Biochemist: What is the starting design, and how does it sit on its target?

Structural biologist: It is a helical minibinder of 65 residues, set against a phosphoglycerate mutase from Bacillaceae. The structures and binding outcomes are all computational estimates, with nothing measured.

Biochemist: Here is the target sequence: MELYFFRHAQGQHVLRPPQSLQMLDPSLTEIGEAQADWLQKTFPVSTDDLFIISPLRRTIQTALIWTNDVHCQKIVHPFIGPRMFPLLSAESAYGCDQILKIETIKKEFPQLEMANIEEIHWQTGINTIPQDTFVDLAKQFITWCKSLNKDRIFIVSHDGTITAYRQYLGEAVTRDHFLGDIGWHRVTT

And here is the starting binder: MSEEERFERLYRVAKEYLENPDDEEIYRELKEAWRELRSRELIKKFEKIVREEMTPKILRLLYIE

This is the structural model for those sequences.
């Protein structure tokens, strides 16, 4: 099985750093929308493909623009939400990494399926949880992906999260592992 | 410029950031100095200094692309 980890397209939170990083619920920029359109043309997908999407507007917008010409299954899952890397205290969290409430996602994006995961995970996310807890959730997420019997799965997530999963999967991570906008990494499991 | 000179620049800019944490130009200079330093030993040394002598929030900024 192939897991394709994609970082979302450019979000508004990066336009005036560091202050813009405190923006809540940032959307894609016009450049970010163009980047997602580019994915549609350069990385085509089919109706048999599965998307697993971080519970944020920028990751959802990236997936929806990318797949707007294809009816494929799309599941929102909190275990691929923003993950602080390196892990620091909660005071170091940025406003842009606060996940959307499940009710907001259901209302604004009714075409998306919500993963069958306990409500506490939809409230807390994975951004600031302890490393041991993250490892347990990452194991559950990867095990769940394997149970779906797909040849390939597309995961639309974040640079810190993707780096954290690569570390969990056994890579010795460096700063060069952090992906740019719409950057991606493939894992064979 | 030597890797030691790049390290010294990175240290200096990080100290300026601590005094002006909302300044966009200092933020961008910090990111530039970080990317220019290539020595893995000096990178790890800098990360340790940030944790022990400054604020670990700088590490968060350095890893955002």
């Amino acid at each position: 099985m192939e897991l394709y980890f994609f970082r979302h397209a450019q979000g508004q939170h990066v336009l005036r750093p560091p202050q813009s990083l405190q923006m809540l619920d940032p959307s894609l920029t016009e450049i970010g929308e163009a980047q997602a359109d580019w994915l549609q043309k350069t990385f085509p997908v089919s109706t048999d493909d599965l998307f697993i999407i971080s519970p944020l507007r920028r990751t959802i917008q990236t997936a929806l623009i990318w797949t707007n010409d294809v009816h494929c299954q799309k599941i929102v899952h909190p275990f691929i939400g923003p993950r602080m890397f390196p892990l620091l205290s909660a005071e170091s969290a940025y406003g842009c990494d606060q996940i959307l409430k499940i009710e907001t996602i259901k209302k604004e994006f009714p075409q998306l399926e919500m993963a069958n995961i306990e409500e506490i995970h939809w409230q807390t996310g994975i951004n600031t949880i302890p490393q041991d807890t993250f490892v347990d959730l990452a194991k559950q997420f990867i095990t769940w992906c394997k149970s779906l019997n797909k040849d390939r799965i597309f995961i639309v997530s974040h640079d810190g999260t993707i780096t954290a999963y690569r570390q969990y999967l056994g890579e010795a991570v460096t700063r060069d592992h952090f992906l740019g906008d719409i950057g991606w990494h493939r894992v064979t499991t | 410029m030597s890797e030691e000179e790049r390290f010294e620049r990175l240290y200096r800019v990080a100290k300026e950031y601590l005094e002006n944490p909302d300044d966009e130009e200092i933020y961008r200079e910090l990111k530039e100095a970080w990317r220019e330093l290539r020595s893995r030993e000096l990178i790890k040394k800098f990360e340790k200094i940030v944790r022990e002598e400054m604020t670990p929030k700088i590490l968060r900024l350095l890893y955002i692309e």

Which parts meet?

Structural biologist: The binder's second helix lies against a target loop, with Glu24 forming a salt bridge to the target's Arg16, and Tyr27 and Arg28 resting on its Pro17. The backbone of binder residues Trp34, Arg35 and Leu37 hydrogen bonds to the target's Arg175. From the binder's fourth helix, Pro56 meets target Leu88, Leu59 and Tyr63 cover target Pro86, and Arg60 pairs with target Asp97.

Biochemist: Call that the reference until something improves on it. What does R40P do?

Structural biologist: Predicted affinity is essentially unchanged. Arg40, early in the binder's third helix, only grazes the target's Thr174, and proline makes no lasting contact. Elsewhere, binder Arg60 gains a contact with target Leu88. Proline is often tolerated in a helix's first turn, which may explain the lack of a penalty. We keep Arg40.

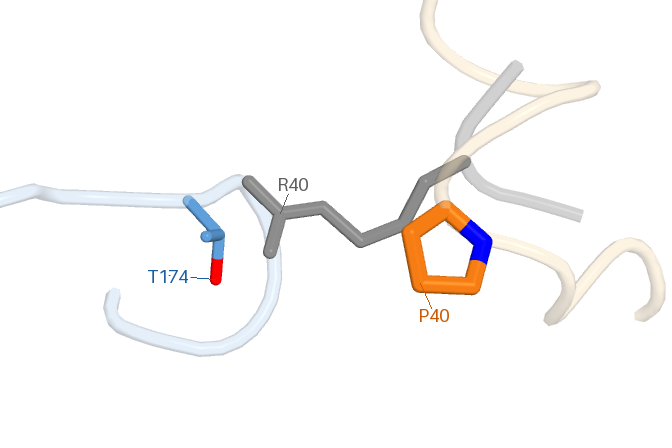
R40P is shown near target Thr174, with the old side chain gray, the new one orange and target residues blue. Dashes in these pictures mark polar contacts in a single prediction; the discussion ignores those that don't recur across predictions.

Biochemist: How about E24D+R51E+L61K+I64M?

Structural biologist: Predicted affinity falls sharply, and the design is dropped. It has no reliable pose, so I can only reason from the old contacts. Binder Glu24 pairs with target Arg16, and aspartate has the same charge but less reach. Binder Ile64 lies against the target's Leu21 and Tyr94, which Leu61 brushes too, so lysine at 61 would put a charge beside nonpolar surface. R51E reverses a charge near target Pro86. Any of these could contribute.

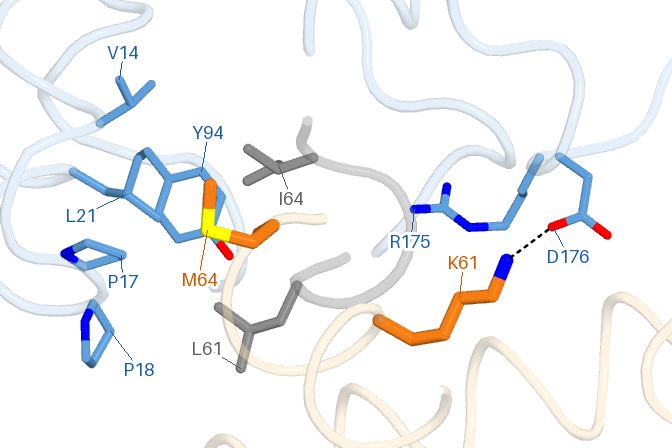
I64M and L61K appear with target residues including Pro18, Leu21 and Tyr94.

Biochemist: What happens with R28N+Y63N?

Structural biologist: By the model, this design is less likely to bind, and its placement is uncertain. In the reference, binder Arg28 rests on target Pro17, while Tyr63 lies against the target's Pro86, Arg175 and Phe178. Asparagine is short and polar, a poor replacement for either a long side chain or an aromatic ring. Lost packing is a plausible cause, though I can't divide it between the two sites.

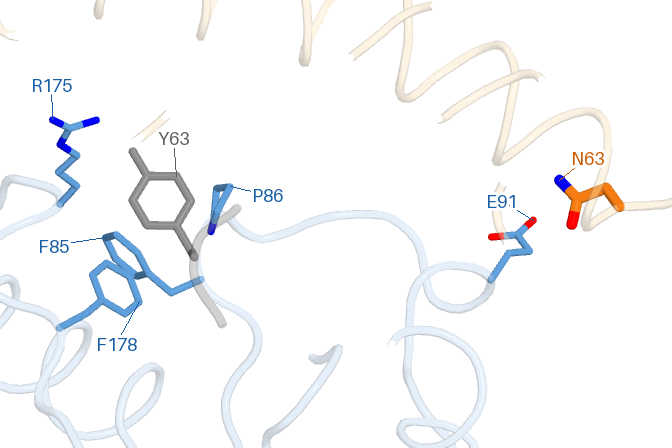
Y63N, laid onto the earlier design's pose, is shown with target residues including Pro86, Arg175 and Phe178.

Biochemist: And R28P+W34Y+L59V+Y63L?

Structural biologist: There is a large fall in predicted affinity, with no dependable pose. Proline at 28 sits within the binder's second helix and could distort it. The other substitutions all shrink binder side chains that touch the target: Trp34 on Arg175, Leu59 on Pro86, and Tyr63 on both. Staying hydrophobic may not be enough if the fit is lost, but no single substitution can be blamed.

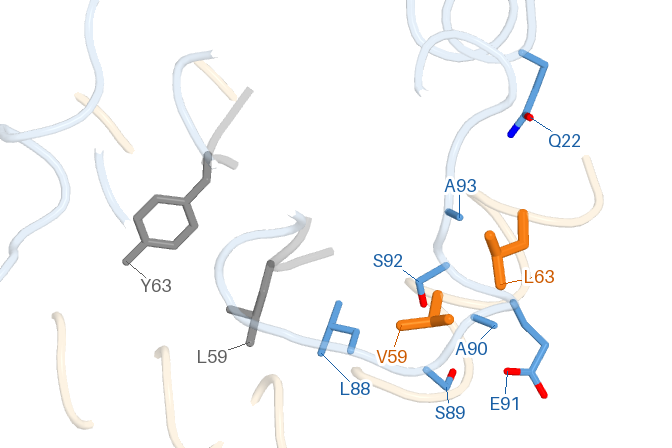
Y63L and L59V, laid onto the earlier design's pose, appear with target residues including Leu88, Ser92 and Ala93.

Biochemist: What does the model make of E24D+R35L?

Structural biologist: Predicted affinity falls, and the complex can't be placed with confidence. The binder's Arg35 bonds to target Arg175 through its backbone, which leucine could also do in principle. Both designs containing E24D fare worse, so I suspect the shorter acid struggles to reach target Arg16. It is never tested alone, however. The starting design is still the reference.

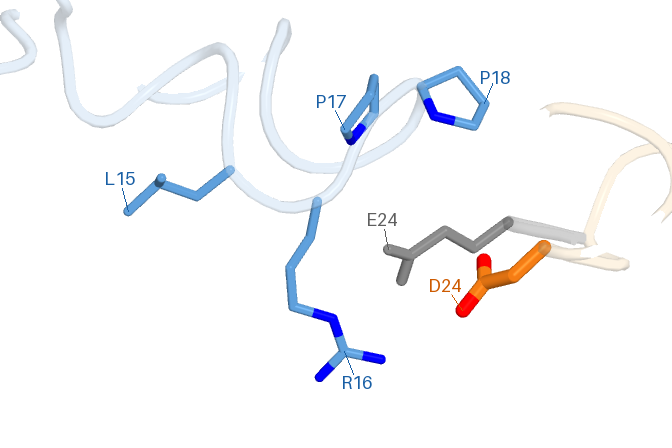
E24D is shown beside the target's Leu15, Arg16, Pro17 and Pro18.

Biochemist: What about I64D on its own?

Structural biologist: Predicted affinity holds about level. Ile64, in the binder's tail, gives up its packing against the target's Leu21 and Tyr94, and the aspartate lands near a like charge, target Asp159. Both sound unfavorable, although binder Arg60 gains a contact with target Leu88. I infer that the isoleucine's packing contributes little. The substitution isn't kept.

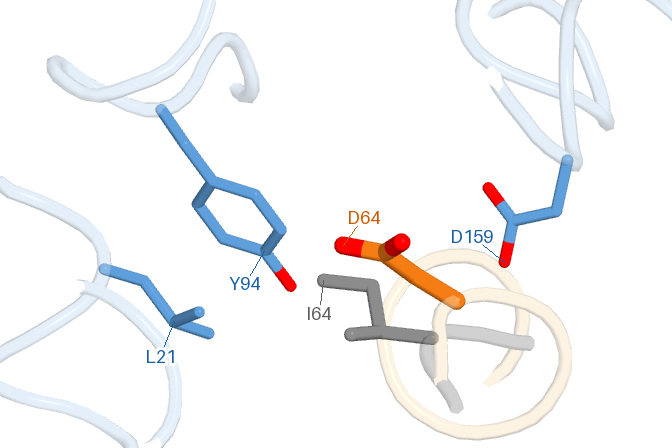
I64D appears with target Leu21, Tyr94 and Asp159.

Biochemist: How does P21L+L37I+L61R+I64L fare?

Structural biologist: It is far less likely to bind, by the model, and has no trustworthy pose. The binder's Pro21 skims target Pro18 and may help shape its own loop. Binder Leu37 offers its backbone to target Arg175, and a branched isoleucine could shift that backbone. Position 61 again receives a positive charge, as in an earlier design that fell steeply. Since position 64 tolerates aspartate, I suspect I64L least, but that is inference.

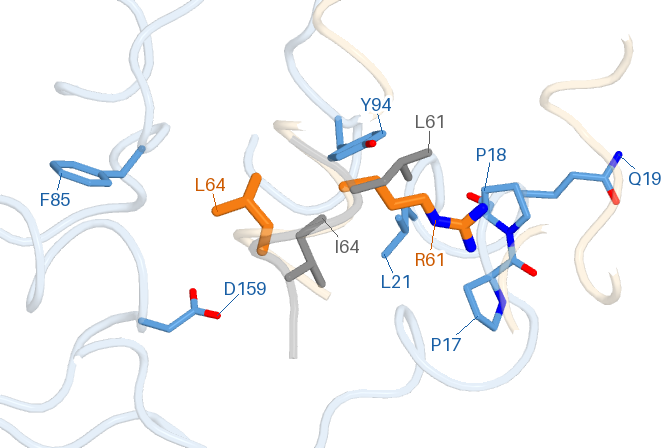
I64L and L61R, laid onto the earlier design's pose, are shown with target residues including Pro18, Leu21 and Tyr94.

Biochemist: What comes of R28W?

Structural biologist: Predicted affinity rises, and this becomes the reference. Tryptophan, in the binder's second helix, rests on target Pro17 just as arginine does. Aromatic rings stack well against proline, so the broad indole probably covers it better. It also removes a positive charge near target Arg16. The gain comes even though binder Ile64 loses contact with target Leu21. A preference for a large, flat side chain also fits the poorer designs carrying asparagine or proline here.

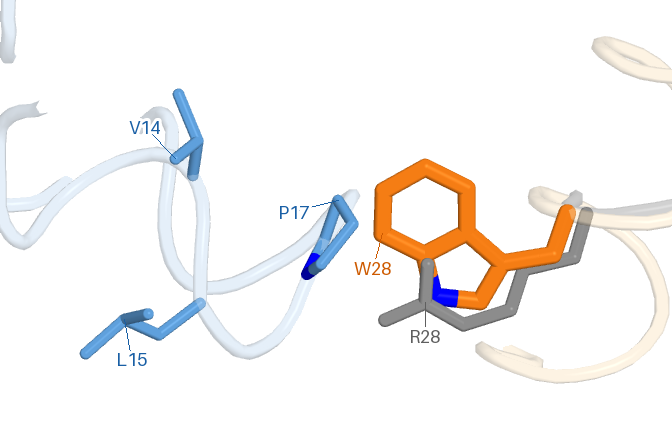
R28W is shown with target Val14, Leu15 and Pro17.

Biochemist: With Trp28 in place, what does E24R+L37D+I43R+R60L do?

Structural biologist: Predicted affinity drops steeply, leaving no credible pose. E24R turns the binder's salt bridge with target Arg16 into a potential repulsion. I43R puts a positive charge where isoleucine lies against target Arg175, and L37D alters a loop residue whose backbone bonds to that arginine. R60L removes the charge that pairs with target Asp97 and shortens a side chain lying along the target's Met84 and Tyr94. Disrupted charge pairing is a likely cause, though the effects can't be separated.

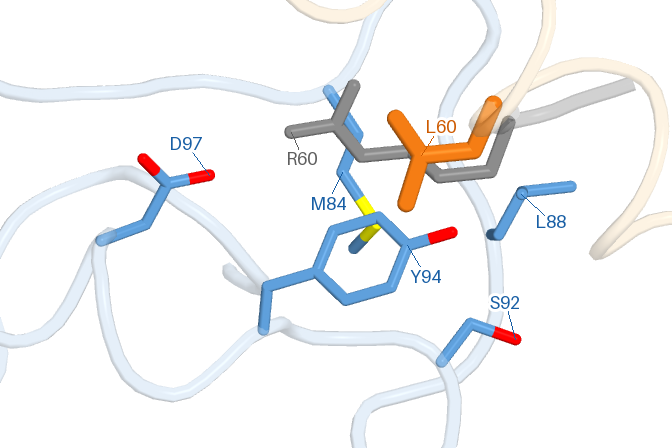
R60L appears among target Met84, Leu88, Ser92, Tyr94 and Asp97.

Biochemist: And Y17G+R38N?

Structural biologist: The model sees no real change in the likelihood of binding. Tyr17, in the binder's first helix, has no persistent target contact, nor does glycine. Binder Arg38 is a compromise in this reference, close to the like charge of target Arg175 but paired with target Asp176. Asparagine loses both interactions and only brushes Arg175, so the effects may cancel. Binder Ile64 also regains target Leu21. Neither substitution is carried forward.

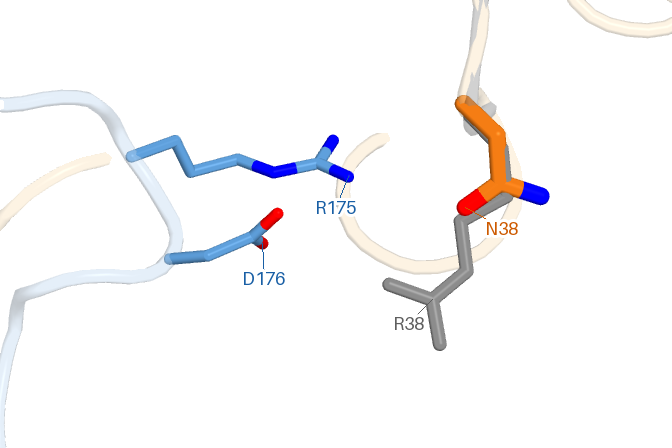
R38N is shown with target Arg175 and Asp176.

Biochemist: What does L30A do?

Structural biologist: Predicted affinity stays about the same. Neither leucine nor alanine at this spot in the binder's second helix holds a contact with the target, and alanine suits a helix well. The reference stands.

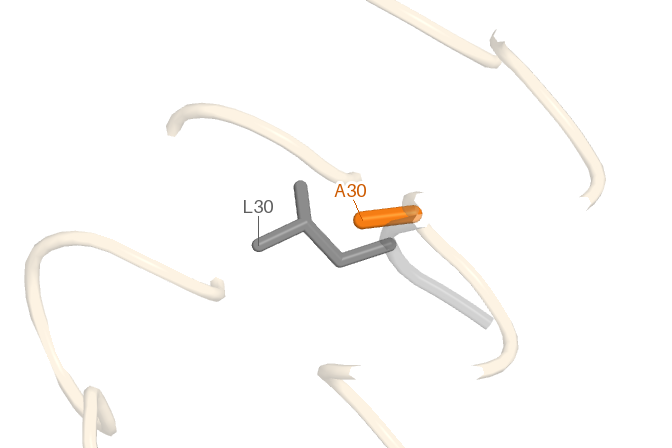
L30A is shown with no target residue close enough to draw.

Biochemist: How about I43L?

Structural biologist: The design is about as likely to bind as the reference, by the model. Leucine in the binder's third helix lies against target Arg175 as isoleucine does. Either seems to offer suitable nonpolar surface to the arginine's long side chain. We keep Ile43.

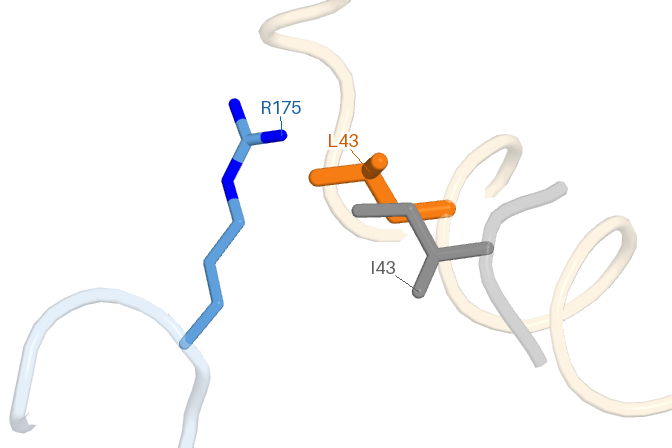
I43L appears beside target Arg175.

Biochemist: What follows from E32R?

Structural biologist: There is little change in predicted affinity. This position in the binder's second helix doesn't engage the target with either charge, which probably explains why the reversal is tolerated. Binder Ile64 touches target Leu21 again, to no evident benefit, and Glu32 stays.

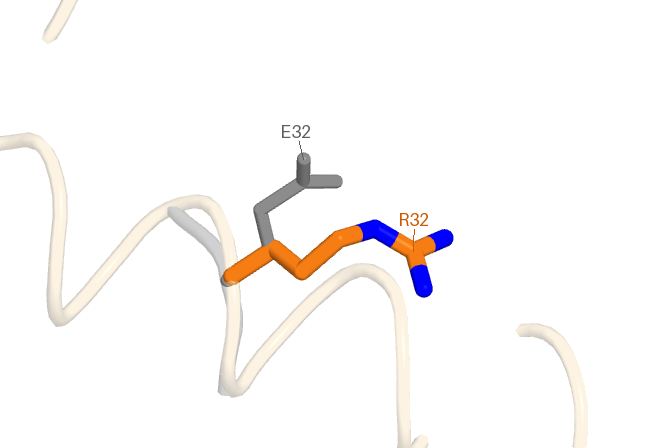
E32R is shown with no target residue within drawing range.

Biochemist: What about E19K+D23S+I49V+E65G?

Structural biologist: Predicted affinity rises, making this the new reference, though the contacts don't explain why. Binder positions 19 and 49, in the first and third helices, stay clear of the target. Loop residue 23 grazes target Pro18 before and after, and terminal residue 65 keeps its backbone hydrogen bond to target Asp159. Glycine does remove an acidic side chain near that aspartate, which might help, but all four substitutions go forward with the credit unassigned.

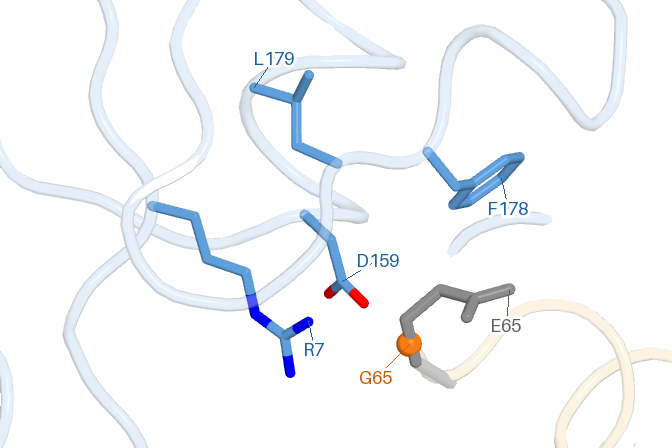
E65G is shown with target Arg7, Asp159, Phe178 and Leu179.

Biochemist: And R38E+I64A on that background?

Structural biologist: It is more likely to bind, by the model, and both substitutions are kept. Glutamate in the binder's loop removes the like charge beside target Arg175, although it makes only glancing contact and no salt bridge. Alanine gives up Ile64's packing on target Tyr94 and just touches target Asp159. An acid may suit the surroundings of Arg175, but simply removing Arg38 brought no gain in the asparagine design, and neither substitution is isolated here.

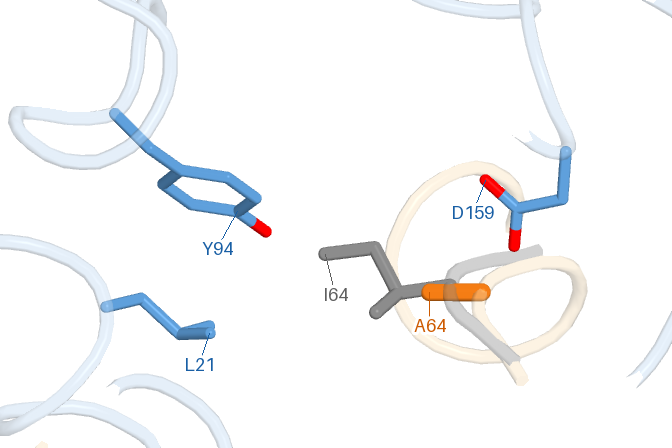
I64A appears with target Leu21, Tyr94 and Asp159.

Biochemist: Which design comes out best overall?

Structural biologist: That one, which carries E19K+D23S+R28W+R38E+I49V+I64A+E65G. Its predicted affinity is far above the start's, and its interface is modelled with confidence.

Its sequence is: MSEEERFERLYRVAKEYLKNPDSEEIYWELKEAWRELESRELIKKFEKVVREEMTPKILRLLYAG

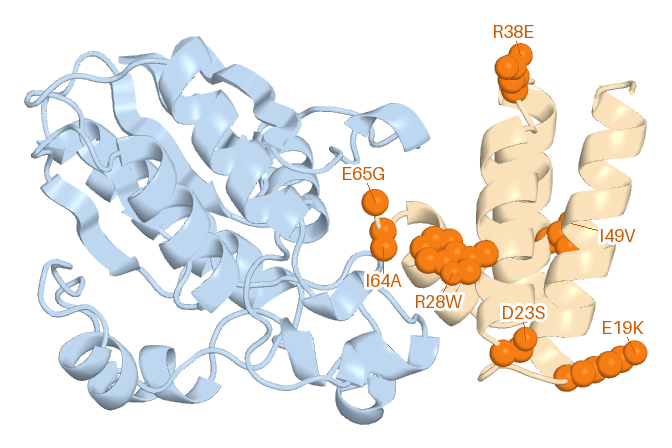
The final complex is shown with the target pale blue, the binder pale orange and side chains that differ from the start as orange spheres.

Biochemist: So what does this target want from a binder?

Structural biologist: The predictions favor aromatic cover for the target's Pro17 and Pro18, from binder Tyr27 and Trp28, with Glu24 reaching target Arg16. Of the retained substitutions, only R28W improves predicted affinity in a test of its own.

Around target Arg175, they favor backbone hydrogen bonds from binder Trp34 and Leu37, with packing from the tryptophan and from isoleucine or leucine at 43. On the fourth helix, binder Pro56 meets target Leu88, Leu59 and Tyr63 cover target Pro86, and Tyr63 also reaches target Phe178. Binder Arg60 supplies a long, positive side chain that lies along the target's Met84, Leu88 and Tyr94, bonds to its Ser92 backbone and pairs with its Asp97. The tail can be small, with Gly65 bonding through its backbone to target Asp159.

The predictions lean against shortening or reversing the acid at binder position 24, putting asparagine or proline at 28, shrinking 59 or 63, removing the charge at 60, or placing a positive charge at 43 or 61. Those cautions come from combined substitutions, so each remains tentative.